The target is the CRISPR-associated endoribonuclease Cas2 from Desulfurobacteriaceae.

Target sequence: MFYVITYDISDDKIRNKLMKLLKNYGRRVQFSCFEVDLTEKELETLKEKIESLIDSSTDKVYIFPVSNYVINDIVKLGIKEKQNESYIL

Starting minibinder sequence: PSAEVARVEAVMREVGASEPFVRFFRAFVEFLADMARRRGIPPERLEELLREYIEEVRRAGREGRDEETLTEKLIKMQGRLQYGPDAEVSQ

Folding the sequences together gives this model.
Amino acid sequence: MFYVITYDISDDKIRNKLMKLLKNYGRRVQFSCFEVDLTEKELETLKEKIESLIDSSTDKVYIFPVSNYVINDIVKLGIKEKQNESYIL
Amino acid sequence: PSAEVARVEAVMREVGASEPFVRFFRAFVEFLADMARRRGIPPERLEELLREYIEEVRRAGREGRDEETLTEKLIKMQGRLQYGPDAEVSQ
Repeated sequence: MFYVITYDISDDKIRNKLMKLLKNYGRRVQFSCFEVDLTEKELETLKEKIESLIDSSTDKVYIFPVSNYVINDIVKLGIKEKQNESYIL
Repeated sequence: PSAEVARVEAVMREVGASEPFVRFFRAFVEFLADMARRRGIPPERLEELLREYIEEVRRAGREGRDEETLTEKLIKMQGRLQYGPDAEVSQ
């Protein structure tokens, strides 16, 4: 399944580590945005790696499923937004 | 930029963009607006980019281009917002 992953990471070292991690899965299409093609298993593994790497108090990572643009499944990691904006893949 | 977001959504629906795409656009711009606020980027920067994007949506409607092209232009908006108008992504 095809995804767009966008991120806003405060620490330069963590941001570089995330960029290098994402290069294993796909291509960078902007400085903080990747396009990746993932299986369900790869997505779960990637989510775990991202969660262990970022600081949830300062960082934000969104994972958009873009095959047919199924927005209901947007994955939001990091800083919690409004309480009524939960997304599950 | 909620007024500009609503304007883009209206044009998207006028040209026949799918509702899943409109929701994707809104969520992506929500991310950009929050990032701009947290980084101290003036809100008019995103508003300017959204006004330019409306013209891309109109053109896509006239030319029958698919939502993939509009997605690419939306993603480029992130780089322009973060790093200025000359920012480019490596091929």

All structures and binding effects here are computed and would need experiments to confirm them.

Trial 1. In the binder, R38 on helix 2 forms a salt bridge with target D8, and Q78 on helix 4 hydrogen-bonds to target T6. E67 and E68 make no steady contact. Does R38Q/E67V/E68D/Q78I make binding less effective?

Prediction: Yes, less effective. No reliable pose emerges, perhaps because glutamine lacks the charge for D8 and isoleucine cannot hydrogen-bond to T6. The starting design remains the incumbent.

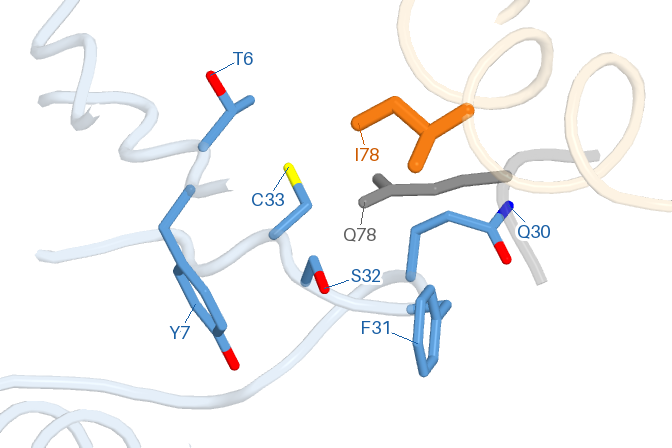
Q78I near target T6 and Q30, with the old side chain gray, the new one orange and target residues blue. The close-ups each come from a single predicted structure, whose polar contacts are dashed; some don't hold up in repeat predictions, and the text doesn't count them.

Trial 2. The binder's A27, on helix 2, grazes target Y62, F64 and I74, while R38 meets target D8, I79 and the T58 backbone. Good or bad for binding: A27Q/R38L?

Prediction: Bad. The binder's placement becomes uncertain. Leucine cannot pair with D8, and polar glutamine may suit the hydrophobic patch poorly.

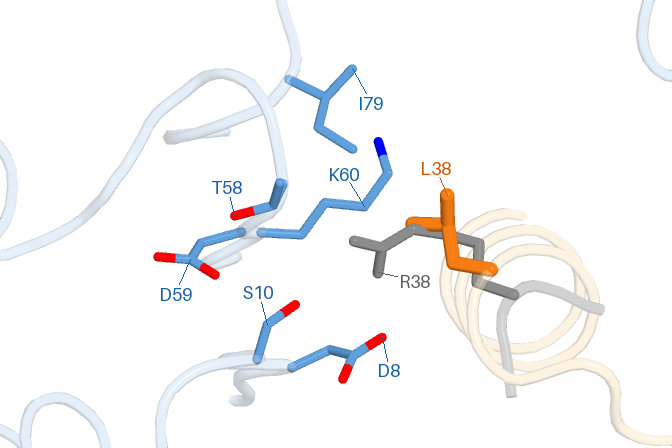
R38L near target D8, T58 and I79.

Trial 3. On binder helix 2, F21 touches target Y69, F31 lies against target T6, Y7, D8, K60 and Y62, and D34 pairs with target K60. The binder's loop residue A87 touches the target's own F31. If built, would F21L/F31S/D34T/A87V beat the incumbent?

Prediction: Probably not; it would fall short. No dependable complex forms. Replacing the broadly packed phenylalanine with small serine is a plausible cause, though it is not tested alone.

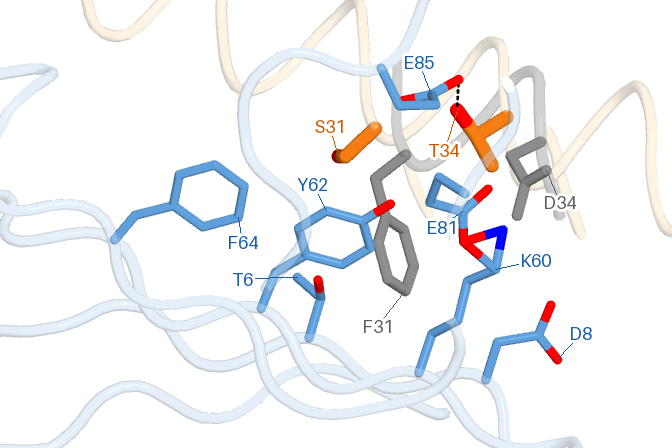
F31S and D34T near target T6, K60 and Y62.

Trial 4. Binder F28, on helix 2, rests on target T6 and F64. Binder D34 pairs with target K60 but sits near the like charge of target E81. Statement: F28W/D34S would impair recognition. True?

Prediction: Not true; recognition would improve. W28 also reaches target V4, S34 still touches K60, and binder E30 gains a hydrogen bond to target Y62. Fuller packing, relief of repulsion or both may explain it. This variant becomes the incumbent.

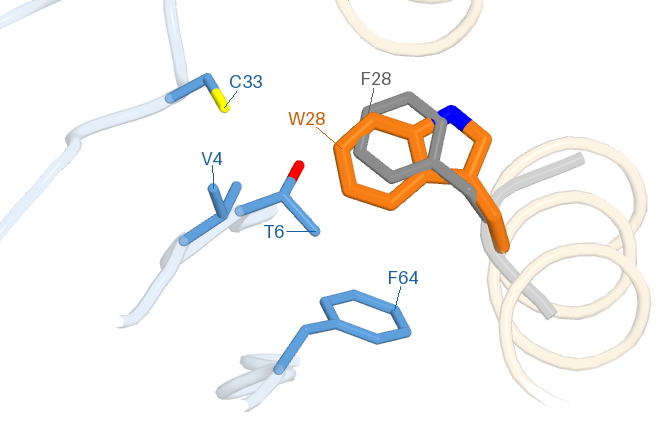
F28W near target V4, T6 and F64.

Trial 5. On binder helix 4, T71 hydrogen-bonds to target Y69, and E68 has no steady partner. Does E68R/T71V weaken binding?

Prediction: Yes, it does. Neither new residue holds a contact, and binder F21 and F24 also lose Y69. Broad loosening around that tyrosine may be the cost.

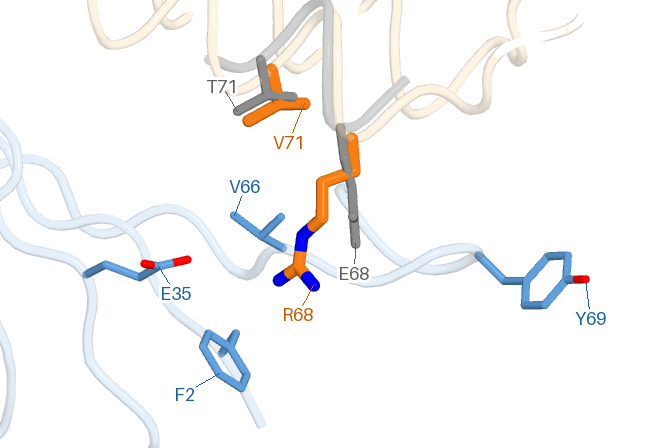
T71V and E68R near target V66 and Y69.

Trial 6. Binder F31 covers target T6, Y7, K60 and Y62, while R37, also on helix 2, has no steady contact. Is F31E/R37M good or bad for binding?

Prediction: Very bad. No trustworthy pose is found. Glutamate probably cannot replace the ring's packing, and burying its charge would be costly.

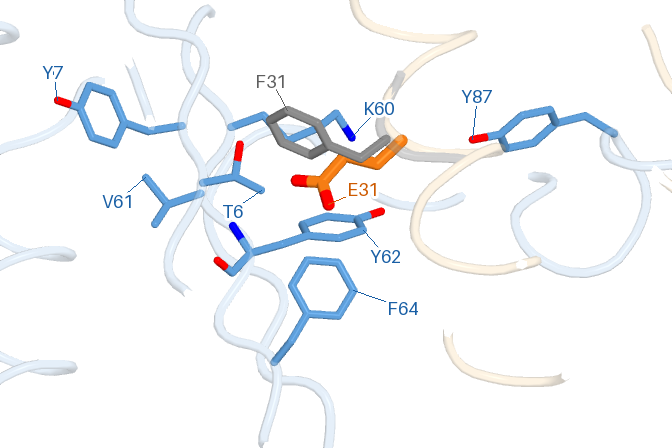
F31E near target T6, K60 and Y62, with the variant laid onto the earlier pose.

Trial 7. Along binder helix 2, A27 skims target Y62, F64 and I74, F31 sits on the target's strands, R37 is unpartnered and R38 pairs with target D8. Would A27L/F31W/R37K/R38K outdo the incumbent?

Prediction: Probably not; it would fall far short. Yet L27 touches target I71 and I74, W31 hydrogen-bonds to target T6, K37 reaches target Y87 and K38 keeps the salt bridge. Binder E30 loses its bond to Y62, but the contacts do not explain so large a drop.

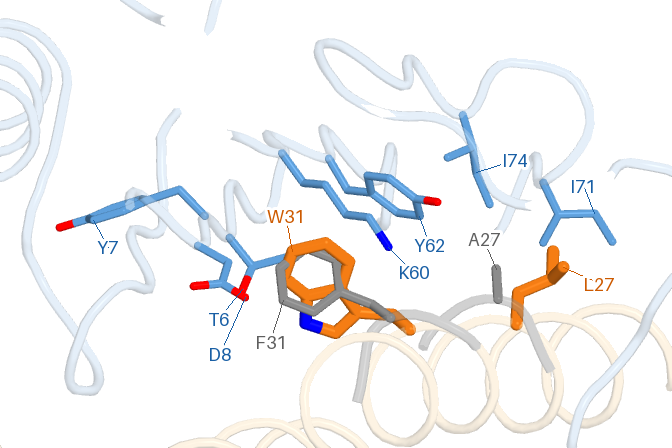
F31W and A27L near target T6, Y62, I71 and I74.

Trial 8. Binder F21 and F24, on helix 2, share target Y69, and F24 also meets target F64. Binder R38 pairs with target D8, and Y83 on helix 4 leans on target F31. Statement: F21N/F24M/R38Q/Y83R would impair recognition. True?

Prediction: True, recognition would suffer. The binder shifts: N21 and Q38 hardly reach the target, M24 moves to target I71 and R83 hydrogen-bonds to target Q30. These contacts apparently cannot replace the aromatic packing and salt bridge.

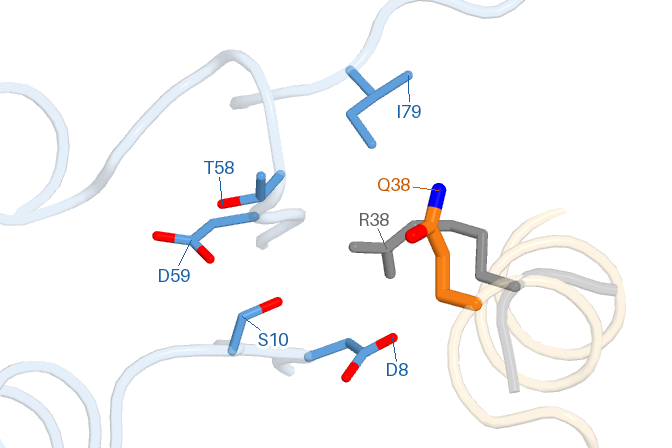
R38Q near target D8, T58 and I79.

Trial 9. On binder helix 2, E30 hydrogen-bonds to target Y62 and pairs with target K76, while R39 pairs with target D8. Does E30P/R39W make the binder less effective?

Prediction: Yes, far less effective. No credible pose remains. Both charged partners are removed, and proline may distort the main binding helix.

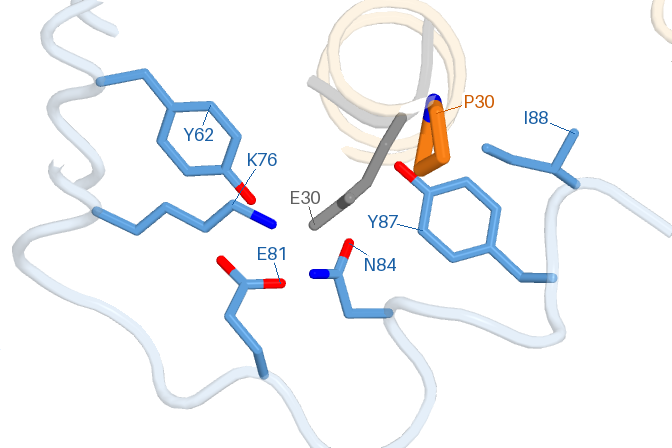
E30P near target Y62 and K76, with the variant laid onto the earlier pose.

Trial 10. Neither E9 on binder helix 1 nor R26 on helix 2 steadily touches the target. Good or bad for binding: E9P/R26E?

Prediction: Very bad. The docking is unresolved, which lost contacts cannot explain. Proline may disrupt helix 1, or the charge reversal may be unfavorable.

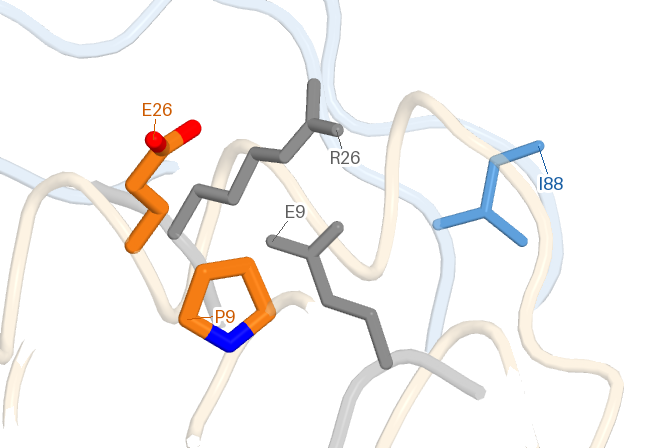
R26E and E9P, with target I88.

Trial 11. Binder S2, on helix 1, brushes target Y87 and I88, and G64 lies in a loop without steady contact. On helix 4, Q78 hydrogen-bonds to target T6 and G79 grazes target Q30. Assuming S2D/G64L/Q78V/G79L were built, would it beat the incumbent?

Prediction: Probably not; it would trail badly. No clear binding mode appears. Valine cannot keep the T6 bond, and leucines may not fit where glycines allow a turn or close approach.

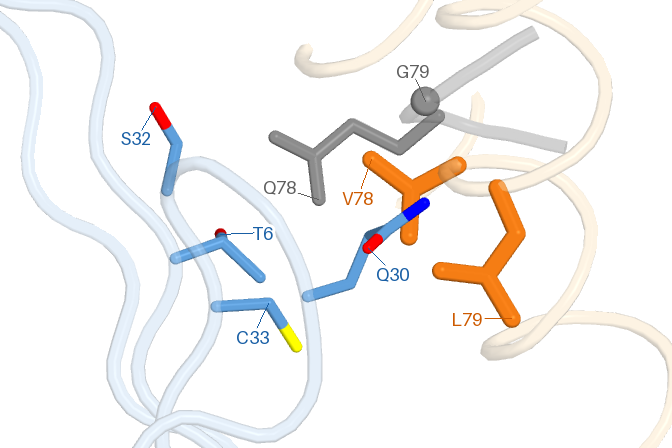
Q78V and G79L near target T6, Q30 and S32.

Trial 12. V29 and R37, on binder helix 2, have no steady target partners. Statement: V29T/R37E would impair recognition. True?

Prediction: True, it would be impaired. Neither replacement gains a partner, but the pose moves and binder P20, F21 and F24 all leave target Y69. The effect seems indirect, perhaps through altered helix packing or charge.

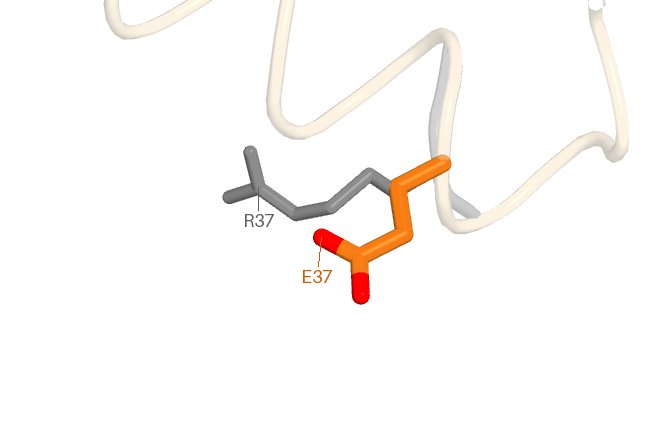
R37E, with the old binder laid onto the new pose and no target residue close enough to draw.

Trial 13. Binder V29 has no steady contact, E30 engages target Y62 and K76, and S34 touches target K60. I75, on helix 4, nestles against target V4, Q30 and C33. Does V29L/E30K/S34G/I75L reduce binding?

Prediction: Yes, sharply. The complex has no reliable arrangement. Lysine may repel K76, and glycine may loosen the helix, but the effects cannot be separated.

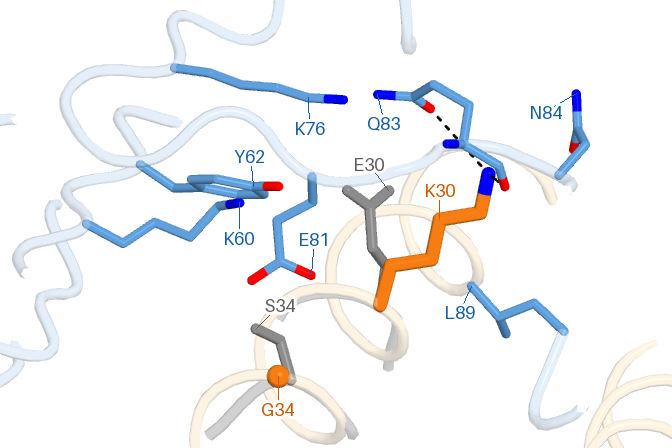
E30K and S34G near target K60, Y62 and K76.

Trial 14. Binder E30 reaches target Y62 and K76, while G61 on helix 3 has no steady contact. Is E30D/G61A good or bad for binding?

Prediction: Bad. The pose shifts, A61 stays unpartnered, and D30 only grazes Y62 and misses K76. Aspartate keeps the charge but is probably too short.

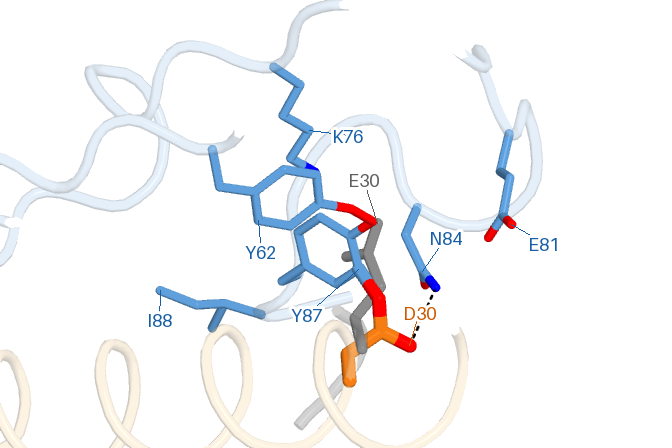
E30D near target Y62 and K76.

Trial 15. Binder A27 lightly touches target Y62, F64 and I74. E48 on helix 3, E68 on helix 4 and V89 in the tail lack steady contacts. If built, would A27V/E48A/E68R/V89L beat the incumbent?

Prediction: Most likely, yes. V27 packs against all three residues and target I71, and L89 lies on target R28, V29 and Q30. R68 brushes target Y69, while A48 stays unpartnered. Modestly larger hydrophobic side chains may fill gaps, though no mutation earns sole credit. This variant becomes the incumbent.

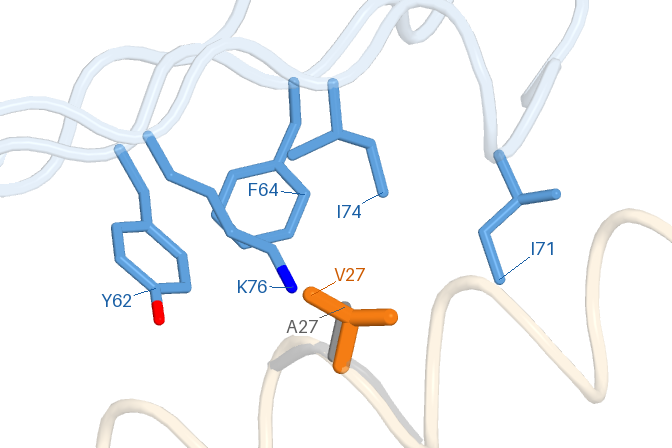
A27V near target Y62, F64, I71 and I74.

Trial 16. Binder R26 now touches target Y87, and binder A87 touches target F31. Statement: R26Y/A87Y would impair recognition. True?

Prediction: Not true; recognition stays about steady. Both tyrosines keep those partners, and the one at 87 adds a hydrogen bond to target Q30. Binder F24 loses target V66 and binder L89 loses target R28, perhaps offsetting the gain. The incumbent stands.

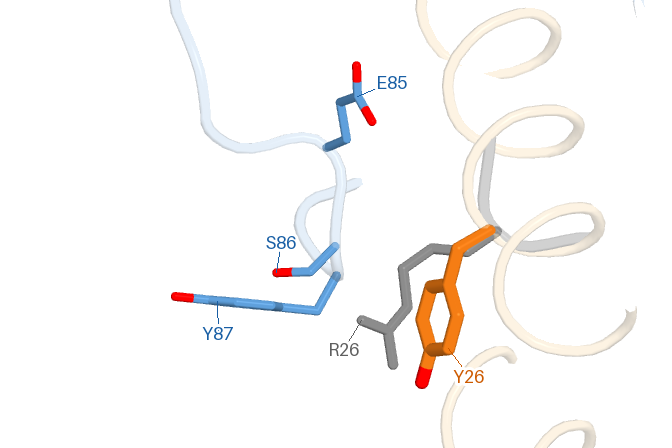
R26Y near target E85, S86 and Y87.

Trial 17. On binder helix 2, P20 rests on target Y69 and A33 has no steady contact. Does P20D/A33V make binding less effective?

Prediction: No, more effective. D20 barely reaches Y69 and binder T71 loses its bond there, but binder V33 and P43 now meet target Y87. Binder Q82 also hydrogen-bonds to the target's Y7 backbone. These additions may outweigh the losses. This variant becomes the incumbent.

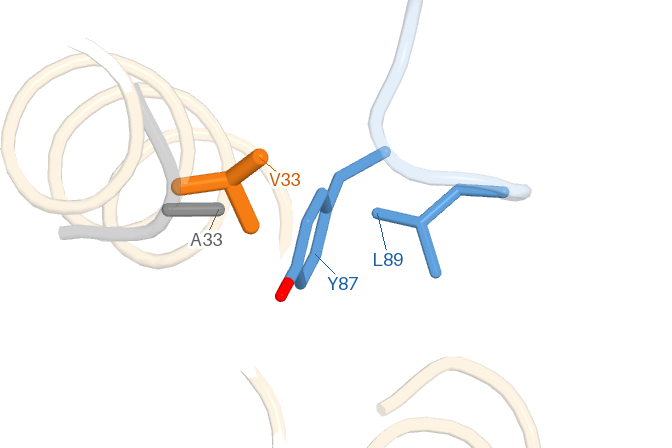
A33V near target Y87 and L89.

Trial 18. Binder F21 touches target Y69, E30 engages target Y62 and K76, R37 touches target Y87, and R38 pairs with target D8. Good or bad for binding: F21W/E30Y/R37H/R38G?

Prediction: Very bad. No convincing pose survives, plausibly because the salt bridges at 30 and 38 disappear together.

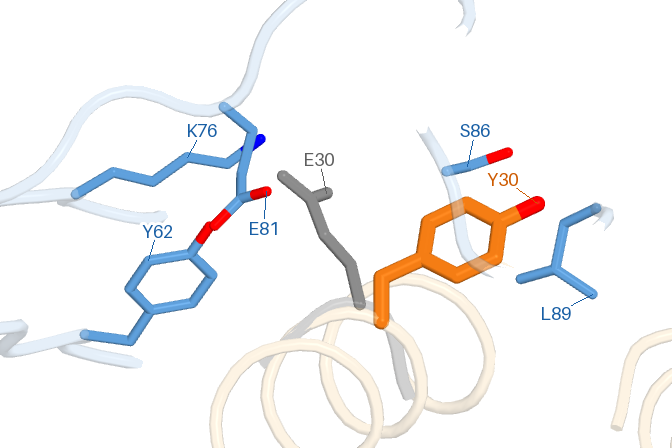
E30Y near target Y62, K76 and E81, with the variant laid onto the earlier pose.

The best design is that of trial 17, carrying P20D/A27V/F28W/A33V/D34S/E48A/E68R/V89L. It is predicted to bind far better than the start, with a confidently modelled interface.

Final sequence: PSAEVARVEAVMREVGASEDFVRFFRVWVEFLVSMARRRGIPPERLEALLREYIEEVRRAGREGRDERTLTEKLIKMQGRLQYGPDAELSQ

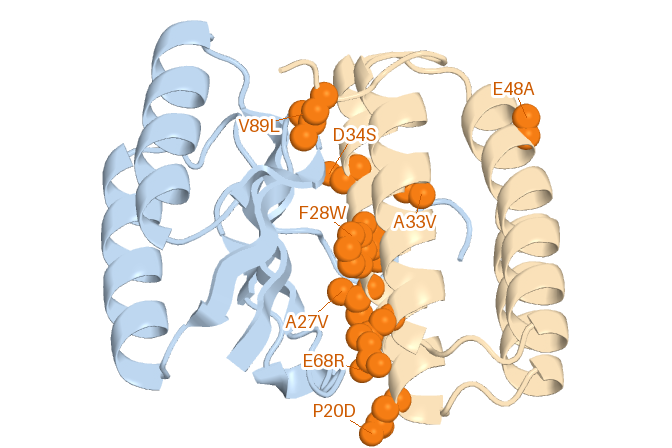
The final complex, with the target pale blue, the binder pale orange and side chains that differ from the start as orange spheres.

The predictions favor a hydrophobic face on binder helix 2: aromatic rings at 21 and 24 for target Y69, compact valine at 27, tryptophan at 28 for target V4 and F64, and phenylalanine at 31 over target T6 and Y62. Around it, they favor a full-length glutamate at 30 for target Y62 and K76, arginines at 38 and 39 for target D8, and small, neutral serine at 34. Binder I75 and the hydrogen-bonding Q78 engage the target's strands, while V33 and L89 extend the packing to target Y87 and Q30, respectively.

The predictions disfavor replacing binder E30, F31, R38 or Q78, even conservatively where that was tried, along with putting prolines inside helices or loosening the overall hold on target Y69. Every trial combines mutations, so these preferences for individual positions remain inferences.